A helical minibinder against ribosome-binding factor A

The starting design is a 94-residue helical minibinder that lies against ribosome-binding factor A from a candidate division WOR-3 bacterium. Every structure and binding outcome described here is a computational prediction, not a measurement.

Target: MQHRDKRVADAIKDSVAKIVVSELSDPKIGFVTVTRCHISRDLKNATVYFSILGDETTQKQTFEHLQGARGYIRRRLGQMVVFRVLPELRFALDDMLAHEMHINEIISDLHRNEPGELD

Starting binder: SLQEDLKEIEKALEELEKELEDVDNKEAVRYLLKGVEFVKRLVEKTGGKMPAVKRAARGAKAAVEMVKKEKGKKAKKAAKEFIFSLRAQARLLQ

Here is the predicted structure of the unmutated complex.
């Protein structure tokens, strides 16, 4: 695994997360989290993994609308990050609990106010 | 309003917790209450105008519906997914 592949995948993950949070207002898109990104070795194909909260119907509807926004997301990604070649994007669902940390730590982090973060 | 909706959800969850006997269902409700508390603060801080905050509030409602429909471990899983999703996005939402 090359350090460049990890840097590229992380940049895509972070940028797509920002686009989904800040730029998509489609009411059919539910509560969605970008969990990880995999980039192909040639850096031409990226798979962005999403976790979607809700029942099966909500997950299908949200995923379909994310797919409809794929072109917009890819274009915005290309404006936010400099690539040699802008990768094609694929979207996939991810199981949030496969990446689960200890739940008590997560709850504490949600409610923690650190002085440095407030500044 | 989102604040009124979240307050109603919180009250309903507090009442539900008192009536539940199953340990996993009680824990699911407690996890949901912690998540709703966080979303209430986000709505207060942002005025509730940001689309992602609106989605988090709707996510709270969806998580409550899932916990009401599911039993035991499945209800707890749904509540954990809500909490984890909030944590994963916390910096982007604030």
């Amino acid at each position: 695994m090359q350090h460049r592949d990890k840097r590229v995948a992380d940049a895509i993950k972070d940028s797509v997360a920002k686009i989904v949070v800040s730029e998509l207002s489609d009411p059919k898109i539910g509560f969605v989290t970008v969990t990880r990104c995999h980039i192909s070795r040639d850096l031409k194909n990226a798979t962005v993994y999403f976790s979607i909260l809700g029942d099966e119907t909500t997950q299908k509807q949200t995923f379909e609308h994310l797919q409809g926004a794929r072109g917009y997301i890819r274009r915005r990604l290309g404006q936010m990050v400099v690539f040699r070649v802008l990768p094609e994007l694929r979207f996939a669902l991810d199981d949030m609990l496969a990446h689960e940390m200890h739940i008590n730590e997560i709850i504490s982090d949600l409610h923690r106010n650190e002085p440095g973060e407030l500044d | 309003s989102l604040q009124e909706d979240l307050k109603e959800i919180e009250k309903a969850l507090e009442e539900l917790e008192k009536e539940l006997e199953d340990v996993d269902n009680k824990e699911a409700v407690r996890y949901l209450l912690k998540g709703v508390e966080f979303v209430k603060r986000l709505v207060e801080k942002t005025g509730g105008k940001m689309p992602a905050v609106k989605r988090a509030a709707r996510g709270a409602k969806a998580a409550v519906e899932m916990v009401k429909k599911e039993k035991g471990k499945k209800a707890k899983k749904a509540a954990k997914e809500f909490i984890f999703s909030l944590r994963a996005q916390a910096r982007l939402l604030q």

The binder's third and fourth helices cover the target's Val21, Phe31 and Leu53. The fourth helix, together with the second, also meets the target's C-terminal stretch around Ile103, Ile107 and Leu110. All changes are made in the binder, each variant being built on and compared with the current lead, initially this design.

We begin with Ile83 to Met, where the fourth-helix isoleucine rests against the target's Ile103, Ile106 and Ile107. The change is predicted to leave binding about as it is, and is not kept. The pose shifts: Met83 and the binder's Phe38 reach the target's Leu118, while its Tyr31 and Lys34 lose contacts nearby. The gains and losses may simply cancel.

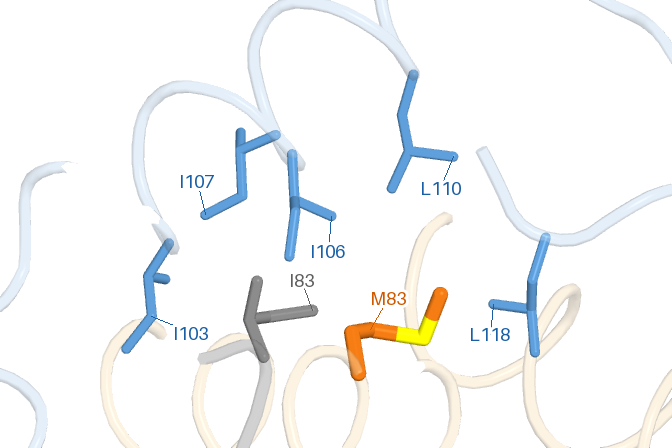
Ile83 to Met near the target's Ile103, Ile107 and Leu118, with the old side chain gray, the new one orange and target residues blue. Throughout, dashed lines are the polar contacts of just the one model drawn; the text follows the consensus of the predictions, so the two can differ.

The next variant pairs Ala52 to Val with Phe82 to Gln. Ala52, in the third helix, touches the target's Val21, and Phe82, in the fourth, lies on its Phe31 and Leu53. The pair is computed to be strongly unfavorable for binding, and no reliable pose emerges. Replacing an aromatic ring with an amide could cost hydrophobic packing, but valine may also crowd its site.

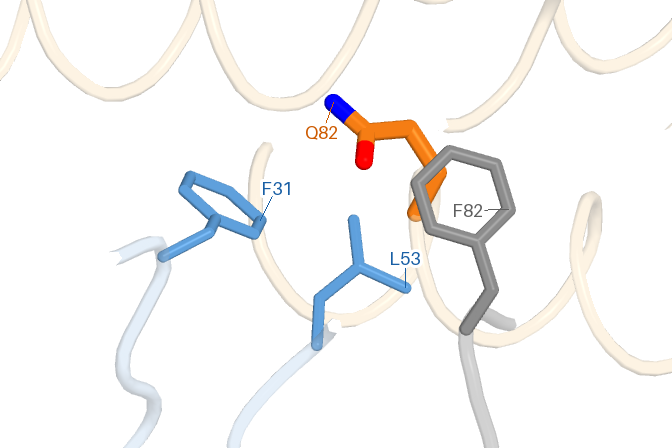
Phe82 to Gln beside the target's Phe31 and Leu53.

Ala52 to Gln comes with Lys77 to Arg, whose fourth-helix lysine leans on the target's Leu97. Following these changes, the binder is expected to bind less tightly. Its placement is uncertain. Arginine preserves the charge, which makes the enlarged residue 52 the likelier culprit, though neither change is isolated.

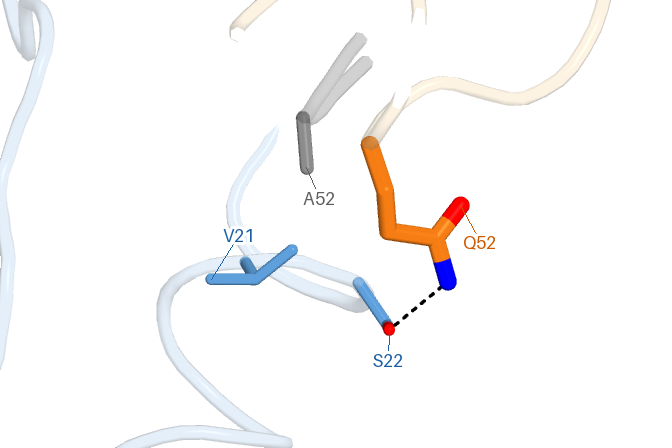
Ala52 to Gln beside the target's Val21 and Ser22.

Arg55 to Lys alters a third-helix residue that hydrogen-bonds to the backbone of the target's Val20 and Leu24 and lies along Ile29 and Gly30. The change weakens predicted binding and leaves no dependable pose. Charge alone seems insufficient: lysine's amine probably cannot bridge backbone carbonyls as the broad guanidinium group does.

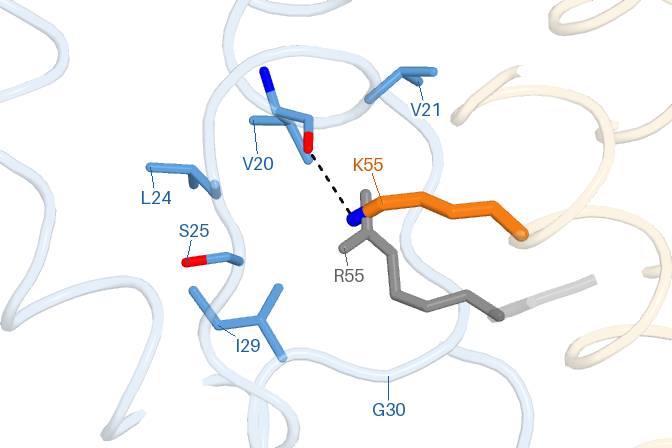
Arg55 to Lys among the target's Val20, Leu24, Ile29 and Gly30.

Ala52 to Glu, facing the target's Val21, is combined with Gly59 to Leu, where the third helix just grazes the target's Phe31 and Leu53. The combination is modelled as very unfavorable, with no trustworthy pose. Both changes add bulk to the same helix and could hold it off the target.

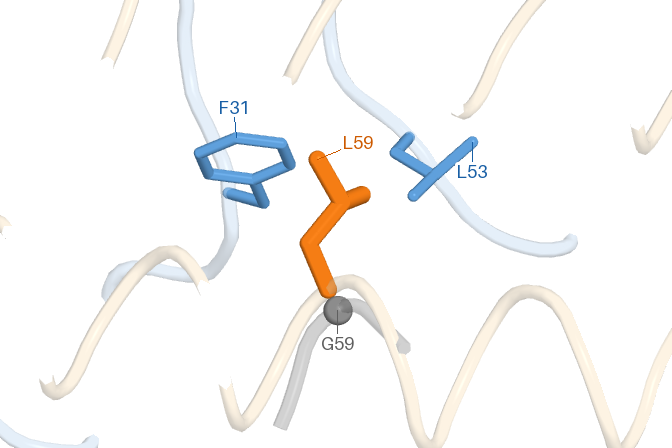
Gly59 to Leu, overlaid on the earlier design's pose, near the target's Phe31 and Leu53.

Ala52 to Glu is then made alone, replacing the methyl group against the target's Val21. This binder is predicted to bind less tightly, and its position is unresolved. A long, charged side chain probably fits badly against a hydrophobic valine. The loss is smaller than for the pair, suggesting that Leu59 adds a cost of its own.

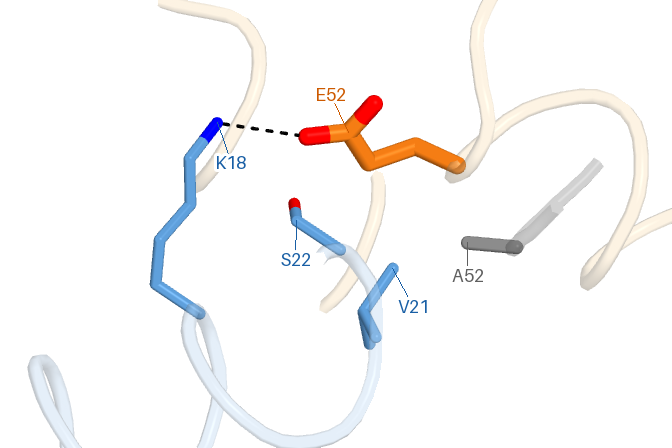
Ala52 to Glu near the target's Lys18, Val21 and Ser22.

Leu86 to Tyr changes a fourth-helix residue that contacts the target's Phe31 and Leu110. It sharply weakens computed binding, and the model finds no convincing pose. The space beside the target's Phe31 may suit a leucine but be too tight for a rigid ring with a polar hydroxyl.

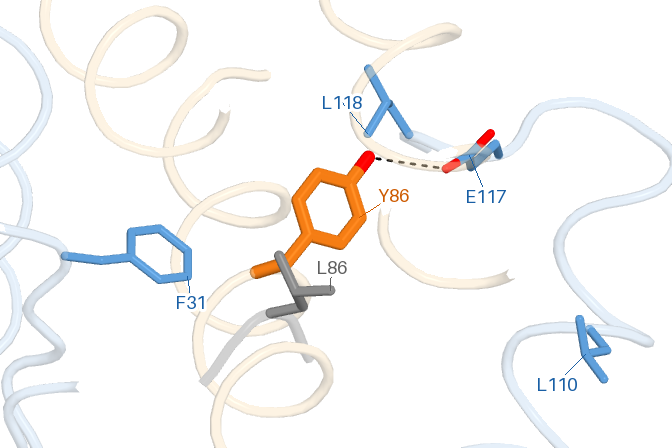
Leu86 to Tyr near the target's Phe31 and Leu110.

Gly59 to Met puts a flexible side chain where glycine skims the target's Phe31 and Leu53. This is predicted to be unfavorable for binding, with no settled pose. Glycine's sparse contact need not mean there is a cavity to fill; its small size may be what lets the helix approach.

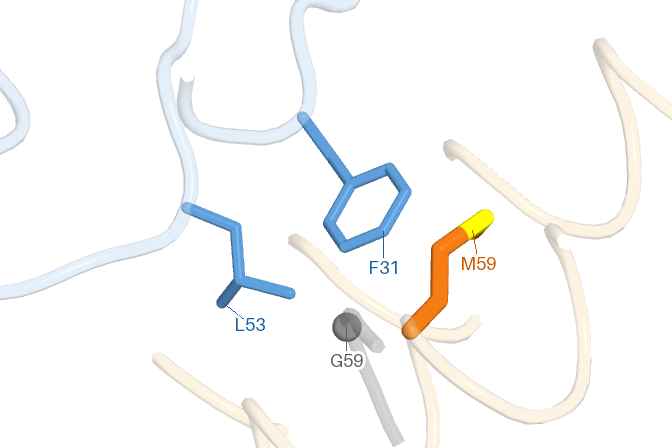
Gly59 to Met beside the target's Phe31 and Leu53.

Arg55 to Leu puts a hydrocarbon in place of the arginine bonded to the target's Val20 and Leu24 backbone. With it, the binder is expected to hold the target less tightly, and cannot be placed with confidence. Leucine's side chain donates no hydrogen bonds, so this and the lysine result both point to arginine's bonding geometry.

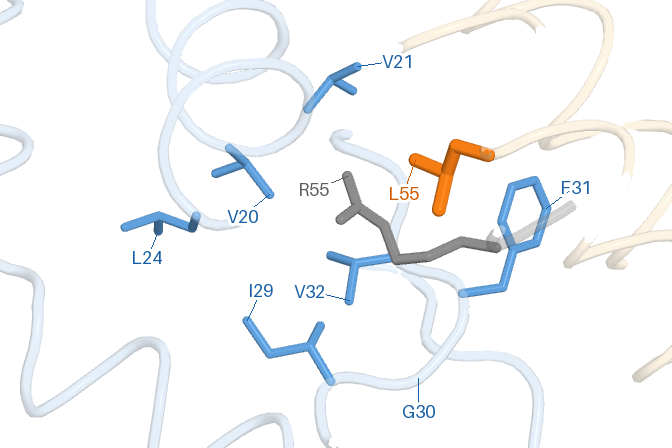
Arg55 to Leu among the target's Val20, Leu24, Ile29 and Phe31.

Glu37 to Gln and Ala63 to Phe change marginal contacts, the former in the second helix by the target's His111, the latter in the third by its Leu53. Together they weaken modelled binding and give no firm pose. The phenyl ring might crowd the target's loop, but the earlier contacts explain little here.

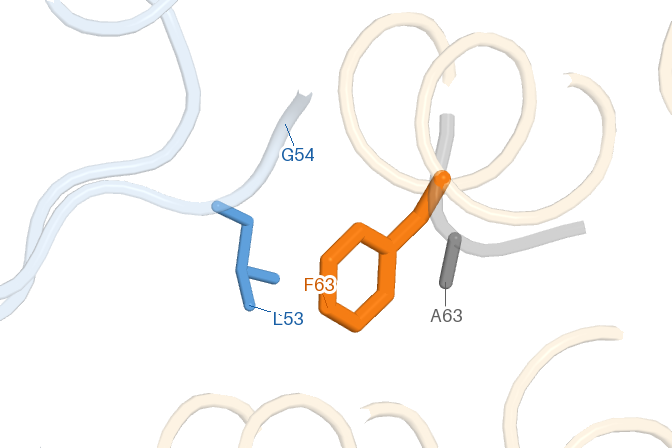
Ala63 to Phe near the target's Leu53 and Gly54.

Gln89 to Asn shortens a fourth-helix residue that lies on the target's Phe31 and hydrogen-bonds to Thr33 and the Val32 backbone. The change is predicted to be strongly favorable, and the variant becomes the current lead. Asn89 keeps the Phe31 contact and Val32 bond but loses the Thr33 bond. The binder's Pro51 gains the target's Ser22 and Leu24, and Ala52 forms a backbone-to-backbone hydrogen bond with Val21, while the binder's Tyr31 leaves Ile107. The shorter amide plausibly lets the binder settle closer around the target's Val21.

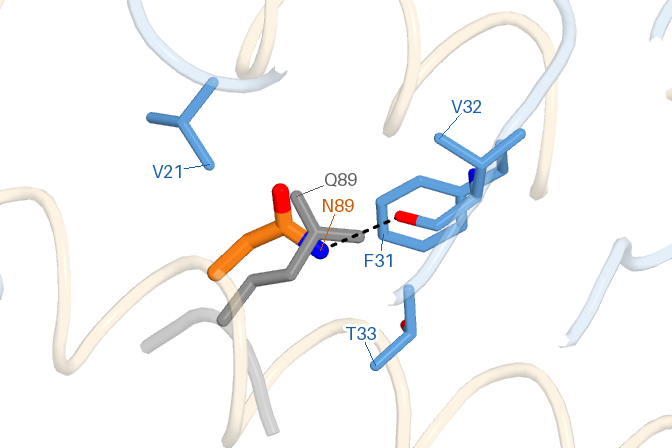
Gln89 to Asn beside the target's Val21, Phe31, Val32 and Thr33.

Arg91 to Lys and Leu92 to Ala follow, near the end of the fourth helix. The arginine has no lasting target contact, while the leucine touches the target's Ala17 and Val21. This binder is expected to bind more tightly and takes over as the current lead. Ala92 keeps those contacts, Lys91 stays uninvolved, and Asn89 picks up the bond to the target's Thr33. The binder's Lys34 and Arg41 lose their bonds to the target's His111, and Arg41 its salt bridge to Glu114. A smaller residue 92 may ease the approach, although the two changes cannot be separated.

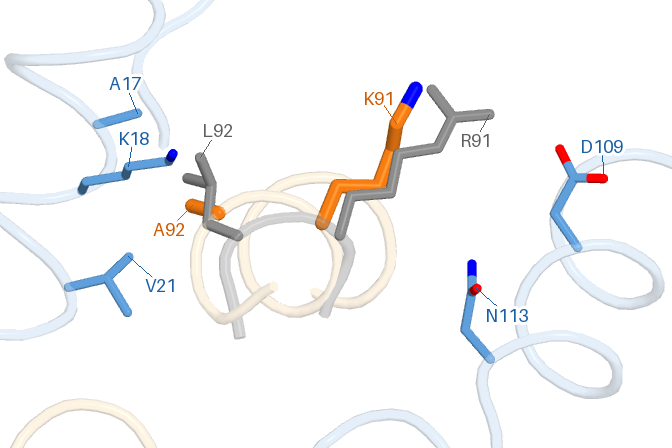
Leu92 to Ala and Arg91 to Lys, with the target's Ala17, Lys18, Val21, Asp109 and Asn113.

Phe38 to Leu trims a second-helix side chain resting on the target's Leu110 and Leu118. It strengthens predicted binding and is carried forward. The pose is different, and Leu38 makes no consistent target contact. Local contacts do not explain the gain, though the target's C-terminal stretch may be a dispensable partner.

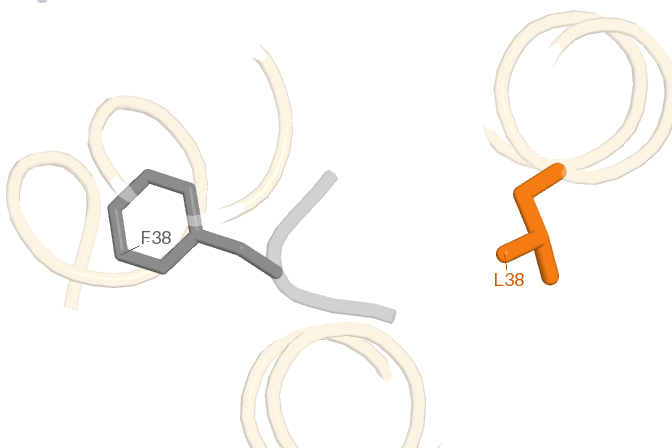
Phe38 to Leu, with the old binder overlaid on the new pose and no target residue near enough to draw.

Ala88 to Arg and Leu93 to Arg change fourth-helix residues that respectively brush the target's Thr33 and sit on its Val21. The pair is computed to be highly unfavorable and yields no credible pose. Either long, charged side chain could obstruct the approach, and Arg93 also gives up a hydrophobic match to the valine.

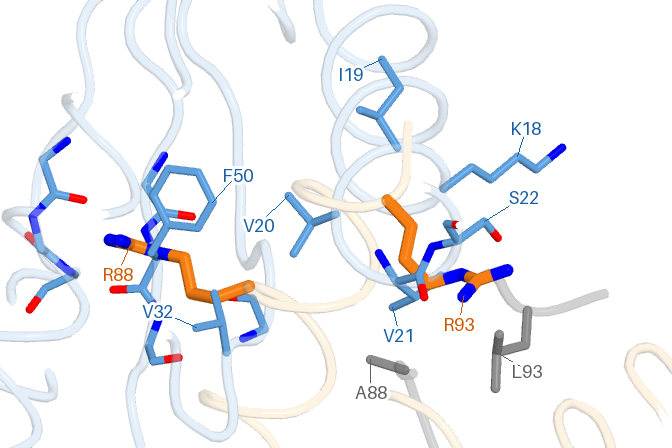
Ala88 to Arg and Leu93 to Arg, overlaid on the earlier pose, near target residues including Val21, Val32 and Thr33.

Gly59 to Leu now appears alone, at a glycine that only skirts the target's Phe31. Following it, the binder is predicted to bind much less tightly, with no reliable placement. As with methionine, there is probably too little room for the side chain.

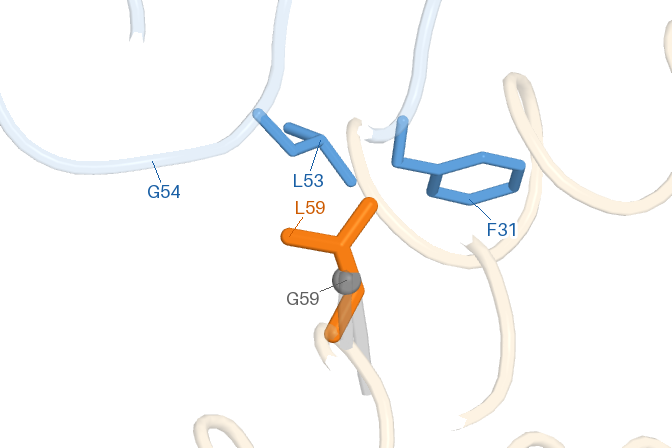
Gly59 to Leu, overlaid on the earlier pose, by the target's Phe31, Leu53 and Gly54.

Ala52 to Phe and Leu86 to Tyr introduce rings where the current lead touches the target's Val21 and Phe31, respectively. They greatly weaken modelled binding. In a different pose, Phe52 reaches both target residues, while Tyr86 hardly meets Phe31. The added bulk seems to displace the binder, and since Tyr86 was costly alone, the share due to Phe52 is unclear.

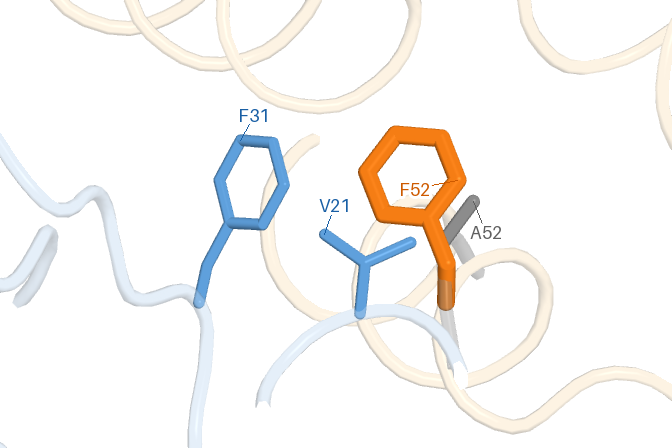
Ala52 to Phe, with the old binder overlaid on the new pose, beside the target's Val21 and Phe31.

Ala52 to Glu is next joined to Arg55 to Lys. The alanine contacts the target's Val21, and the arginine bonds to the Val20 and Leu24 backbone while lying along Ile29 through Phe31. The pairing is predicted to be very unfavorable, and no clear pose results. Each change hurt alone in the starting design, and their costs probably compound.

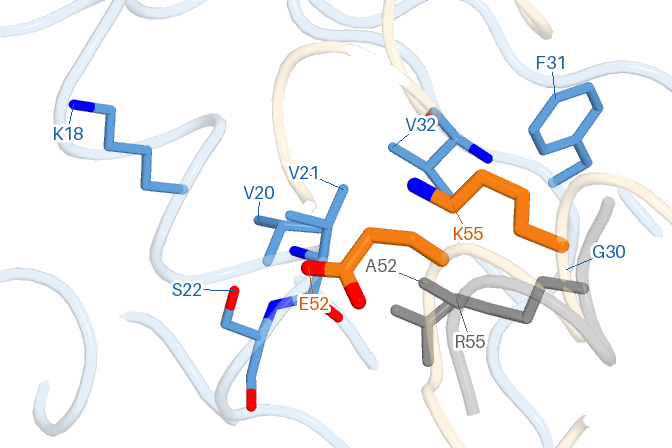
Arg55 to Lys and Ala52 to Glu, overlaid on the earlier pose, near the target's Val20, Val21 and Phe31.

Lys77 to Ala and Ala90 to Ile both lie in the fourth helix. The lysine now rests against the target's Glu100, and the alanine has no regular target contact. This binder is expected to bind more tightly and becomes the current lead. Ala77 only brushes the target's Met101, and Ile90 stays off the target. The pose shifts, bringing the binder's Met66 onto Met101, and its Glu81 onto Leu53 with a hydrogen bond to Ser51. Removing the lysine may make room, or isoleucine may adjust the binder's own packing.

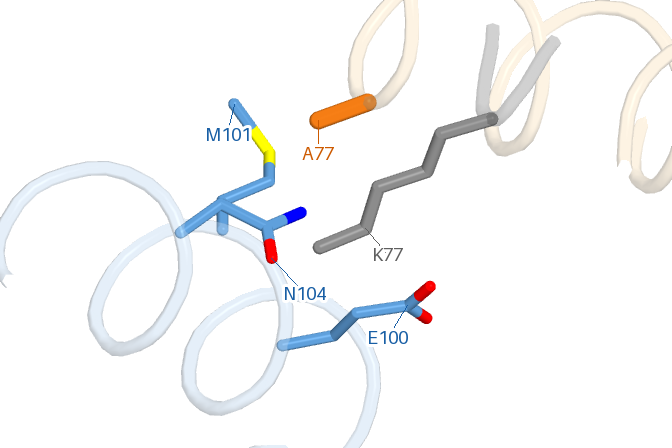
Lys77 to Ala near the target's Glu100, Met101 and Asn104.

Asn89 to Ile replaces the amide that touches the target's Val21 and Phe31 and bonds to Thr33 and the Val32 backbone. It weakens computed binding severely, leaving no believable pose. Isoleucine is similar in size but branched and nonpolar, so it probably leaves the target strand's polar groups unpartnered.

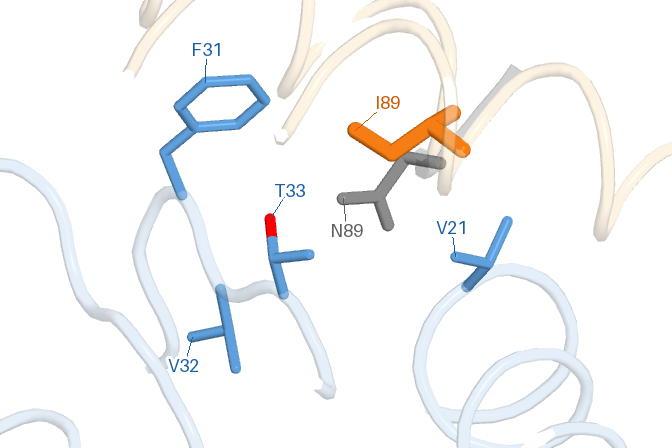
Asn89 to Ile beside the target's Val21, Phe31, Val32 and Thr33.

The best design overall carries Phe38 to Leu, Lys77 to Ala, Gln89 to Asn, Ala90 to Ile, Arg91 to Lys and Leu92 to Ala. Its predicted binding is far better than the start's, with a confidently modelled interface formed by the third and fourth helices.

Final binder: SLQEDLKEIEKALEELEKELEDVDNKEAVRYLLKGVELVKRLVEKTGGKMPAVKRAARGAKAAVEMVKKEKGKKAKAAAKEFIFSLRANIKALQ

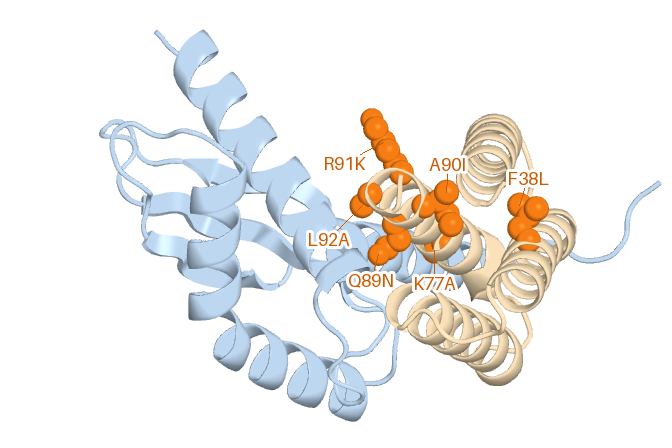
The whole final complex, with the target pale blue, the binder pale orange and side chains that differ from the start as orange spheres.

The predictions favor a close fit around the target's Val21 and Phe31, with hydrogen bonds to the neighboring backbone. On the binder, that means arginine at 55 for the target's loop and a short amide, asparagine, at 89 for Val32 and Thr33. They favor glycine at 59, alanine at 52 and leucine at 86, and the best design keeps hydrophobic Phe82 and Leu93 and a small Ala92, though those positions were changed only in pairs. Contacts with the target from Ile103 onward appear expendable. What the predictions disfavor is added bulk at binder positions 52, 59 and 86, new charge against the target's Val21, and loss of the hydrogen-bonding groups at 55 and 89.